Designing a nanobody against ADP-ribosylation factor-like protein 2

The target, ADP-ribosylation factor-like protein 2: MGLLTILKKMKQKEREVRLLMLGLDNAGKTTILKKFNGEDINTISPTLGFNIKTLEHRGFKLNMWDVGGQKSLRSYWRNYFESTDGLIWVVDSADRARLQDCAQELSGLLLEERLAGATLLVFANKQDLPGALSKDAIKEAMELDNIKTHHWCIQGCSAVTGENLLTGIDWLLDDISSRIFTAD

The starting nanobody, numbered sequentially along its chain: DVQLVESGGGLVHPGGSLRLSCAASGRTFSISAMGWFRQAPGKDREFVAAIFRITGSTYYADSVQGRFTISRDNDKNSVYLQMNSLKPEDTAVYYCAALSRRSTSFTPEDMEYWGRGTQVTVSS

The two are predicted to dock like this:
């Protein structure tokens, strides 16, 4: 039993999970974080750095990192990769024009060694907006079925209404927990 | 390679109660959530309730919130639906279903495994 396996068992016992939330600017990451924390979401400014919240859900302690997604900030994303159990990739479902860029950024993240073994949850956000692409259309456009290196799931959601946010988190926690139990 | 078997359906008077059971067998470690759908004659299958295996979080359709309670026994790979204050509109075939590892939506399209269903009839 190696050191990594021992550390994973200790982490599982404490039920502490580190979640990294990334996405292009204006994808709705900060709105999602505030919705989980019960904060007012009517005025959201661009995230120029990062926000950290510790949330409790069903006995899990979630350390959620919301990191700014403007192009000039993306080179700093690597500062947050270490010890990430789950990657939450937030997609603006109404921003068809940048969907290809969104797919390219995600593809780059999945090649990162420090994110190896992390579970991926894709939030197809802004489903409350007219003209938003369905989760299936986004899955196809971003070619998510080609991902073989990470457990992944896509969930359509709305940060504004809160719809389907918790079901996504529950899936993510279930997969992270089951993966730790089955680790070699 | 997962099999789901429902039981507990039957005939009940309005205001009555009924408890449905669903036992999963096979490669059950591949299941993240289990739940119930129902289909009334001439209608589409609709979501009723679901529970996640590890977090234990429960989700309910608006039409059953407060009347139905879903629970689980992970040692038996089983889920239960306690249905109280039953109404004639609850009459349907109730299907146990298990969520695909690739989805978090509780829609018929996202369920990977289905039981064969059990009839619940609520009538005077």
């Amino acid at each position: 039993m190696g050191l990594l396996t021992i550390l994973k068992k200790m982490k599982q016992k404490e039920r502490e999970v580190r979640l990294l939330m990334l996405g292009l600017d204006n994808a709705g990451k900060t709105t999602i974080l505030k919705k989980f924390n019960g904060e007012d979401i009517n005025t959201i400014s661009p995230t120029l750095g990062f926000n950290i919240k510790t949330l409790e859900h069903r006995g899990f302690k979630l350390n959620m990192w919301d990191v700014g997604g403007q192009k000039s900030l993306r080179s700093y994303w690597r500062n947050y990769f270490e010890s990430t159990d789950g990657l939450i990739w937030v997609v603006d479902s109404a921003d068809r024009a940048r969907l290809q860029d969104c797919a390219q950024e995600l593809s780059g993240l999945l090649l990162e060694e420090r994110l190896a073994g992390a579970t991926l949850l894709v939030f197809a956000n802004k489903q409350d907006l007219p003209g938003a692409l369905s989760k299936d259309a986004i899955k196809e456009a971003m070619e998510l079925d080609n991902i073989k290196t990470h457990h992944w799931c896509i969930q359509g959601c709305s940060a504004v209404t809160g719809e389907n946010l918790l079901t996504g988190i529950d899936w993510l926690l279930d997969d992270i927990s089951s993966r730790i139990f089955t680790a070699d | 390679d997962v099999q789901l078997v429902e039981s507990g359906g039957g005939l009940v008077h309005p205001g009555g109660s009924l408890r449905l059971s669903c036992a999963a067998s096979g490669r059950t470690f591949s299941i993240s959530a289990m739940g119930w759908f129902r289909q009334a004659p001439g209608k589409d299958r609709e979501f009723v309730a679901a529970i996640f295996r590890i977090t234990g979080s429960t989700y309910y359709a608006d039409s059953v919130q407060g009347r139905f309670t879903i629970s689980r026994d992970n040692d038996k790979n089983s889920v239960y639906l306690q249905m109280n204050s039953l109404k004639p509109e609850d009459t349907a075939v109730y299907y146990c279903a298990a969520l695909s590892r690739r989805s978090t939506s509780f829609t018929p399209e996202d369920m990977e495994y289905w039981g064969r269903g059990t009839q619940v009839t609520v009538s005077s």

All structures and binding effects here are computed predictions, not measurements.

What impact does S32A/T55I have on the nanobody's binding strength?

Result: Predicted binding increases, and this design becomes the template. In CDR2, T55 hydrogen-bonded to target D170. I55 gives up that bond but lies against target F60, D170, L173 and D174, with a backbone hydrogen bond to D174. In CDR1, A32 only grazes target D174, where serine rested. Better hydrophobic packing at 55 may explain the gain, though neither mutation is tested alone.

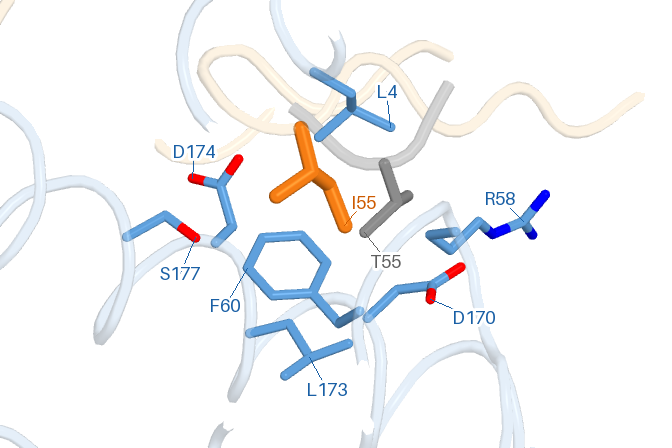
T55I near target F60, L173 and D174, with the old side chain gray, the new one orange and target residues blue. These views use one predicted model apiece and draw its polar contacts as dashes; the text follows the consensus of the predictions, so the two can differ.

Is A32K/R102W something I'd regret ordering?

Result: Probably; predicted binding gets much worse, with no reliable placement on the target. A32 brushed target W171 and D174, and CDR3's R102 brushed target W152, C153 and I154. The bulkier replacements may not fit, but such light contacts explain little.

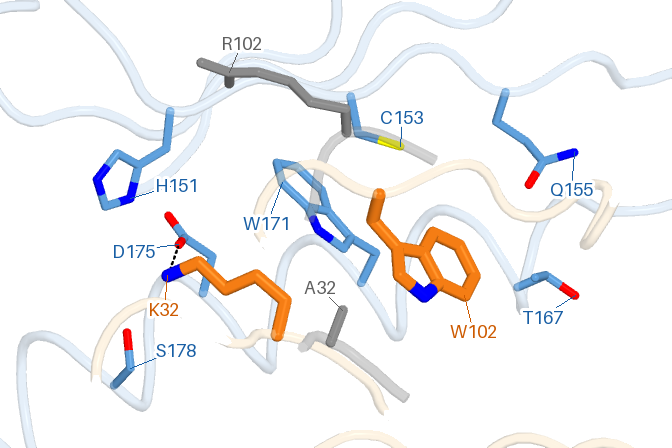
R102W and A32K with target H151, C153, W171 and D175.

In which direction does S57E/S105N push binding?

Result: Sharply downward in the prediction, leaving the binding mode uncertain. Binder S57 hydrogen-bonded to target R58 and D170, and binder S105 to target Q155. Glutamate would bring negative charge beside D170, while asparagine may be too long to preserve the Q155 bond.

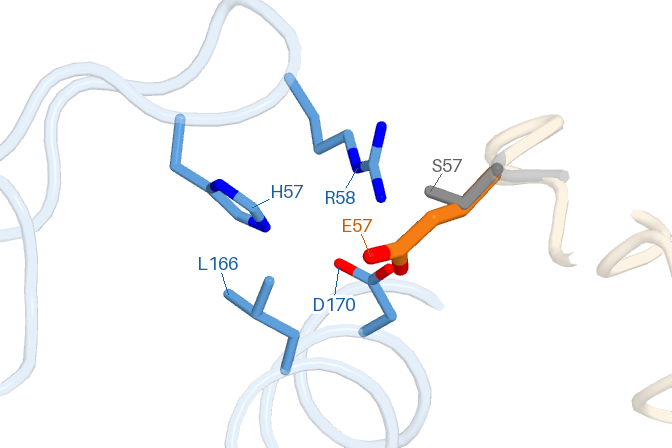
S57E laid onto the template's pose, near target R58 and D170.

Would I55T/D110Y tighten or loosen the grip on the target?

Result: It is predicted to loosen it greatly, and no dependable complex emerges. Threonine trims the hydrophobic side chain beside target F60 and L173, while tyrosine removes CDR3's salt bridge to target K135. The starting nanobody docked with T55, which casts suspicion on D110Y without proving it responsible.

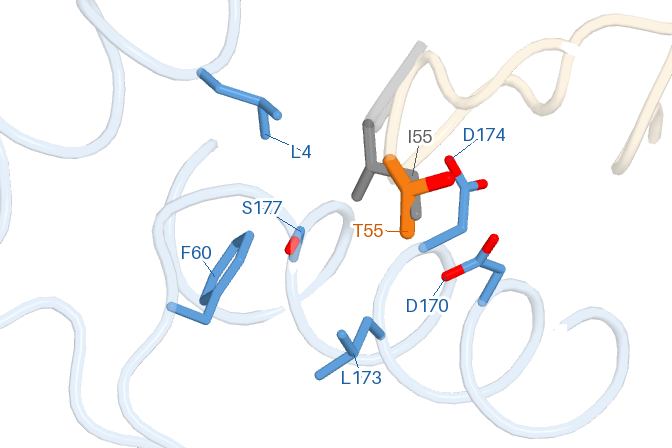
I55T laid onto the template's pose, near target F60, L173 and D174.

Had the template carried R101H/S103F, would it hold the target more firmly?

Result: No, less firmly, by prediction. H101 keeps arginine's backbone hydrogen bond to target W171 and touches target H151, but loses the salt bridge to target D174. F103 leans on target W171, which serine only skimmed. Binder T104 and S105 also lose contacts with target Q155, suggesting that CDR3 shifts unfavorably.

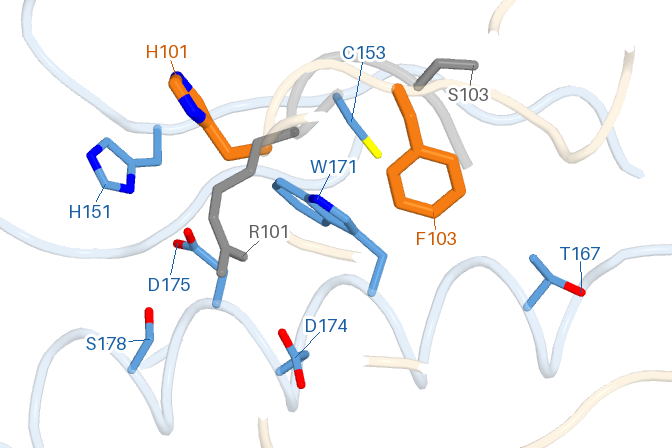
R101H and S103F with target H151, W171 and D174.

Is F52Y/Y59G a gain or a loss for binding?

Result: Seemingly a large loss, as the modelled complex becomes unreliable. In CDR2, F52 lay against target D170, W171 and D174, while Y59 rested on target T167 and hydrogen-bonded to D170 and the L166 backbone. Glycine removes that side chain entirely, and the added hydroxyl at 52 may crowd the target's helix.

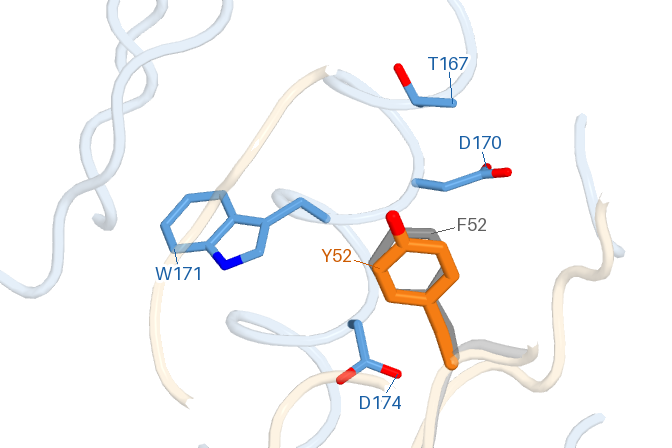
F52Y laid onto the template's pose, near target D170, W171 and D174.

How does I54Y/T104S affect binding strength?

Result: Predicted binding decreases steeply, with no trustworthy docking. Binder I54 nestled against target D174, S177 and S178, where tyrosine may be too large. Binder T104 contacted target C153, Q155 and W171 and hydrogen-bonded to Q155. Serine keeps the hydroxyl but lacks the methyl group that probably helps fill this spot.

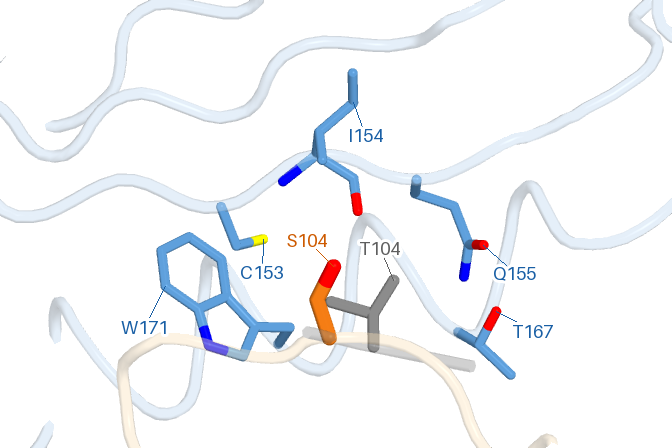
T104S laid onto the template's pose, near target C153, Q155 and W171.

Would I regret ordering I55S/S57I?

Result: Probably; predicted binding is far weaker and the nanobody's position is uncertain. Serine at 55 offers little to target F60 and L173, while isoleucine at 57 cannot make serine's hydrogen bonds to target R58 and D170. These neighboring sites appear to need opposite chemistries.

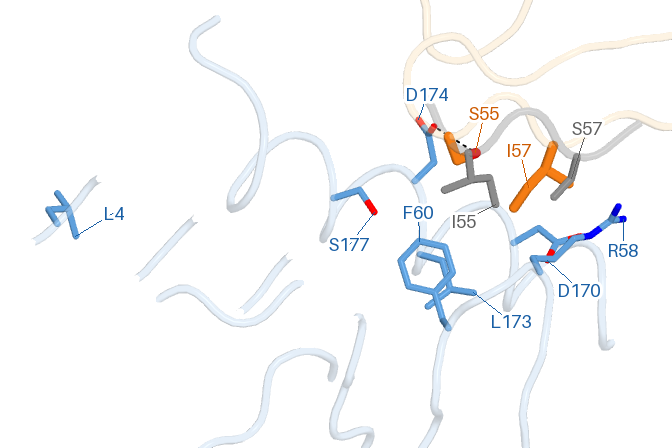
I55S and S57I with target R58, F60, D170 and L173.

Which way does R101G/T104V move binding?

Result: Upward in the prediction, and this design becomes the template. G101 surrenders the salt bridge to target D174 and the backbone bond to W171. V104 loses threonine's side-chain hydrogen bond to target Q155 but keeps the backbone one and still meets W171. Binder R102 and S103 now hydrogen-bond to the backbone of target I154, so glycine may let CDR3 settle along that strand.

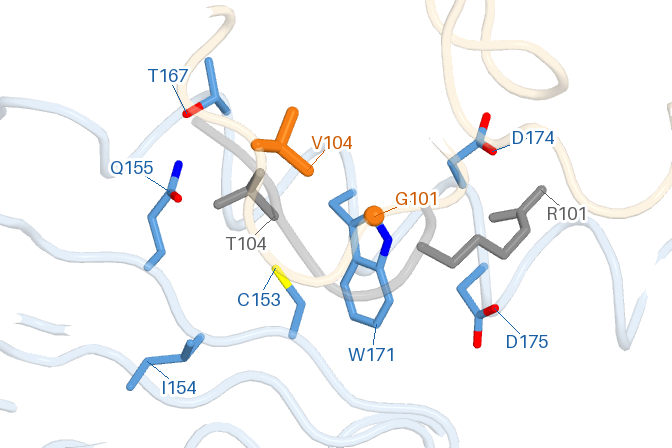
T104V and R101G with target I154, Q155, W171 and D174.

Would S100G/S103Y tighten or loosen the grip?

Result: It is predicted to tighten it greatly, and this design becomes the template. S103 hydrogen-bonded to target K135, Q155 and the I154 backbone. Y103 instead spreads across target K135, K139 and I154 and hydrogen-bonds to D136. An aromatic ring suits the hydrocarbon stems of lysines. Binder V104 trades its backbone bond to target Q155 for packing against C153 and Q155. Position 100 has no lasting target contact either way, so any contribution is probably through loop shape.

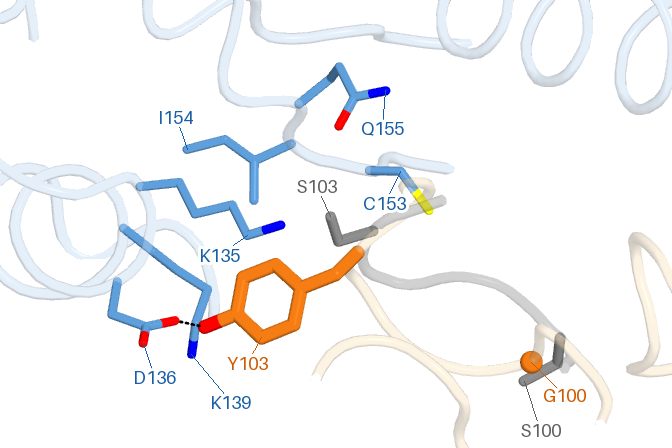
S103Y and S100G with target K135, D136, K139 and I154.

With G101R/Y103S, would the nanobody hold on more firmly?

Result: No, much less firmly, by prediction. R101 regains its backbone bond to target W171, but not its former salt bridge. S103 merely grazes target C153 and W171, abandoning tyrosine's contacts with K135, D136, K139 and I154. Vacating that patch is a plausible cause, although arginine may also constrain the loop.

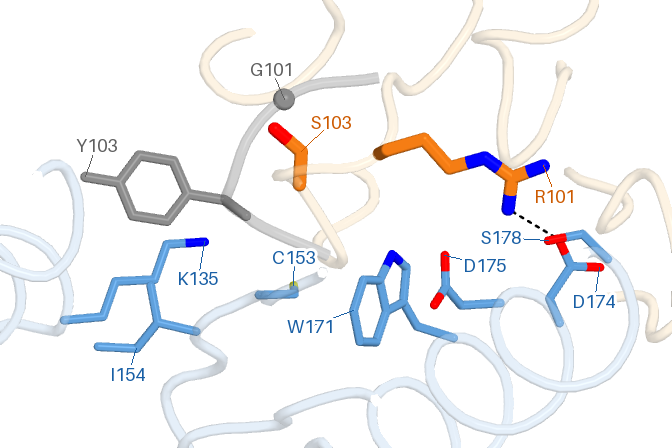
Y103S and G101R with target K135, I154, W171 and D174.

Does F52L/F106G count as a gain or a loss?

Result: Seemingly a heavy loss, with no convincing modelled complex. Binder F52 covered target D170, W171 and D174, and CDR3's F106 rested on target T167. Removing both rings probably leaves this helix poorly covered, though their shares cannot be separated.

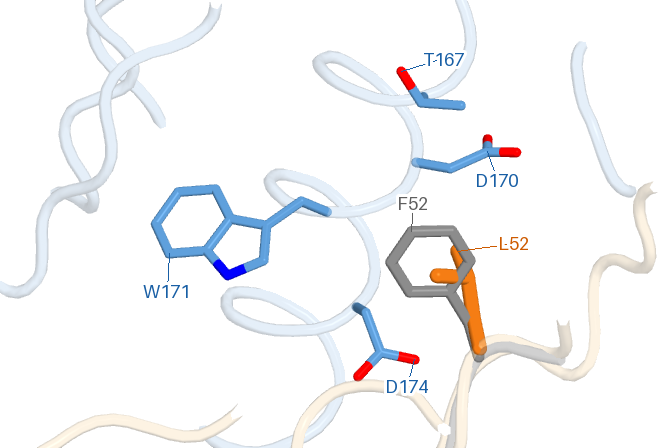
F52L laid onto the template's pose, near target D170, W171 and D174.

What does S57R/G101N do to binding strength?

Result: Predicted binding decreases greatly. R57 replaces serine's hydrogen bonds with a salt bridge to target D170, but places positive charge beside target R58. N101, like glycine, hardly contacts the target. Charge repulsion or a stiffer CDR3 may outweigh the new bridge.

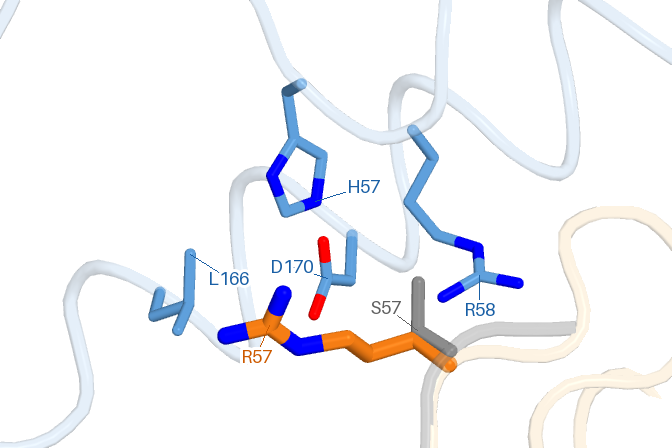
S57R near target R58 and D170.

Is Y59T/Y103F an order I'd regret?

Result: Probably; predicted binding gets worse. T59 loses tyrosine's hydrogen bonds to target R58, D170 and the L166 backbone, along with its packing on L166 and T167. F103 still covers target K135, K139 and I154 but cannot hydrogen-bond to D136. Both mutations remove polar links, and either could account for the decline.

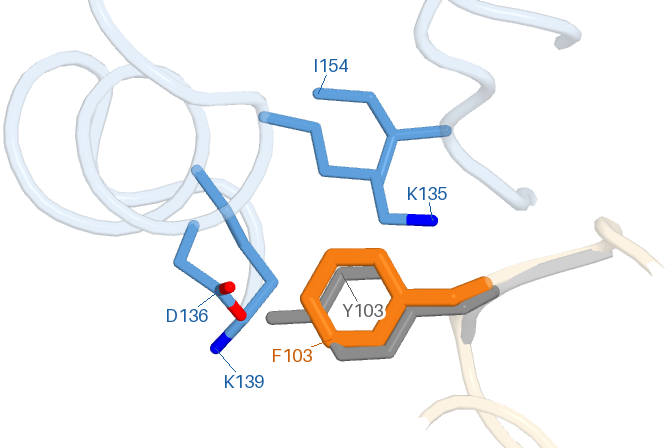
Y103F near target K135, D136, K139 and I154.

In which direction does G100S/V104T push binding?

Result: Far downward in the prediction. T104 keeps valine's packing on target C153, Q155 and W171 and adds hydrogen bonds to Q155, while S100 stays clear of the target. Binder Y59 loses its packing on target L166, but the contacts do not explain so large a drop. Loop shape or the cost of burying a hydroxyl may matter.

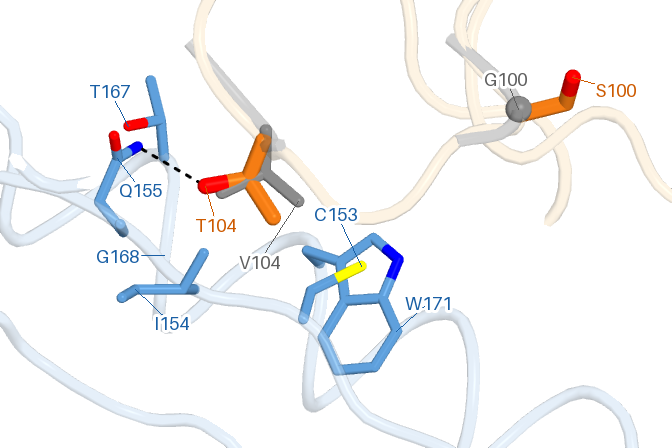
V104T and G100S with target C153, Q155 and W171.

Would R102Q/Y103R tighten or loosen the hold?

Result: It is predicted to loosen it. Q102 keeps the packing on target W152 and the backbone pairing with I154, but loses arginine's hydrogen bond to the W152 backbone. R103 forms a salt bridge with target D136, yet gives up tyrosine's packing and sits near positively charged K135 and K139, probably a poor exchange.

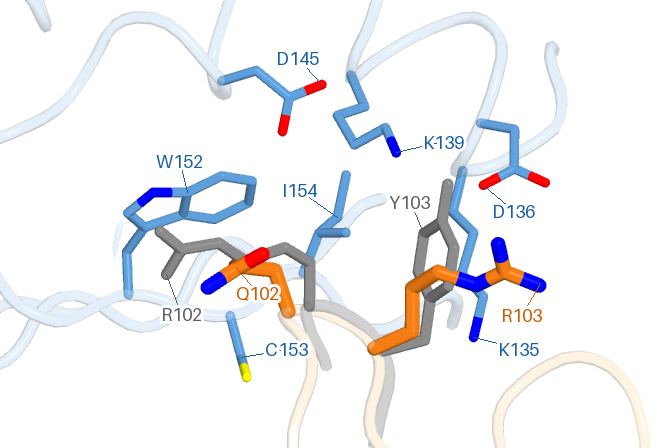
Y103R and R102Q with target K135, D136, K139 and W152.

The best design carries S32A/T55I/S100G/R101G/S103Y/T104V. It is predicted to bind far better than the starting nanobody, with a confidently modelled interface.

Its sequence: DVQLVESGGGLVHPGGSLRLSCAASGRTFSIAAMGWFRQAPGKDREFVAAIFRIIGSTYYADSVQGRFTISRDNDKNSVYLQMNSLKPEDTAVYYCAALGGRYVSFTPEDMEYWGRGTQVTVSS

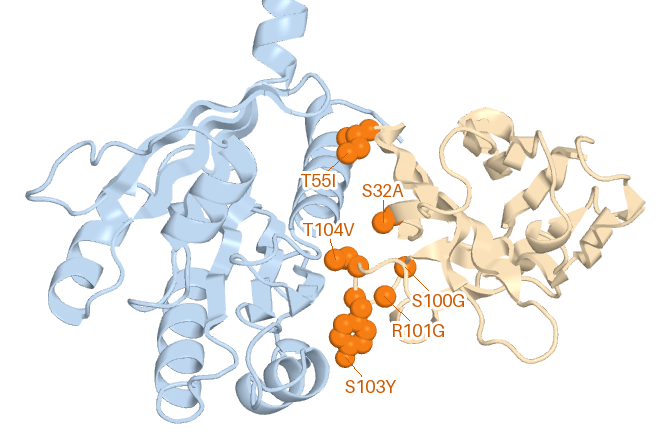
The final complex, with the target pale blue, the binder pale orange and side chains that differ from the start as orange spheres.

What does this target want from a binder? Mutations came in pairs, so preferences at single positions remain inferences. Along the target helix from L166 to S178, the predictions favor CDR2 with phenylalanine at 52 against target W171, isoleucine at 54, and another isoleucine at 55 reaching target F60 and L173. Target R58 and D170 suit neutral hydrogen-bonding partners, a small serine at binder 57 and a long tyrosine at 59.

In CDR3, the predictions favor glycines at 100 and 101, R102 along the target's W152–I154 strand, and Y103 across target K135 and K139 with its hydroxyl reaching D136. Binder V104 supplies a compact hydrophobic group beside target W171, while binder S105, F106 and D110 engage target Q155, T167 and K135, respectively.

The predictions disfavor bulk at binder 32 and 54, shrinking the aromatic and hydrophobic anchors, and charge at 57 or 103, where the target presents positive and negative groups side by side. An extra salt bridge or hydrogen bond is no guarantee of better predicted binding.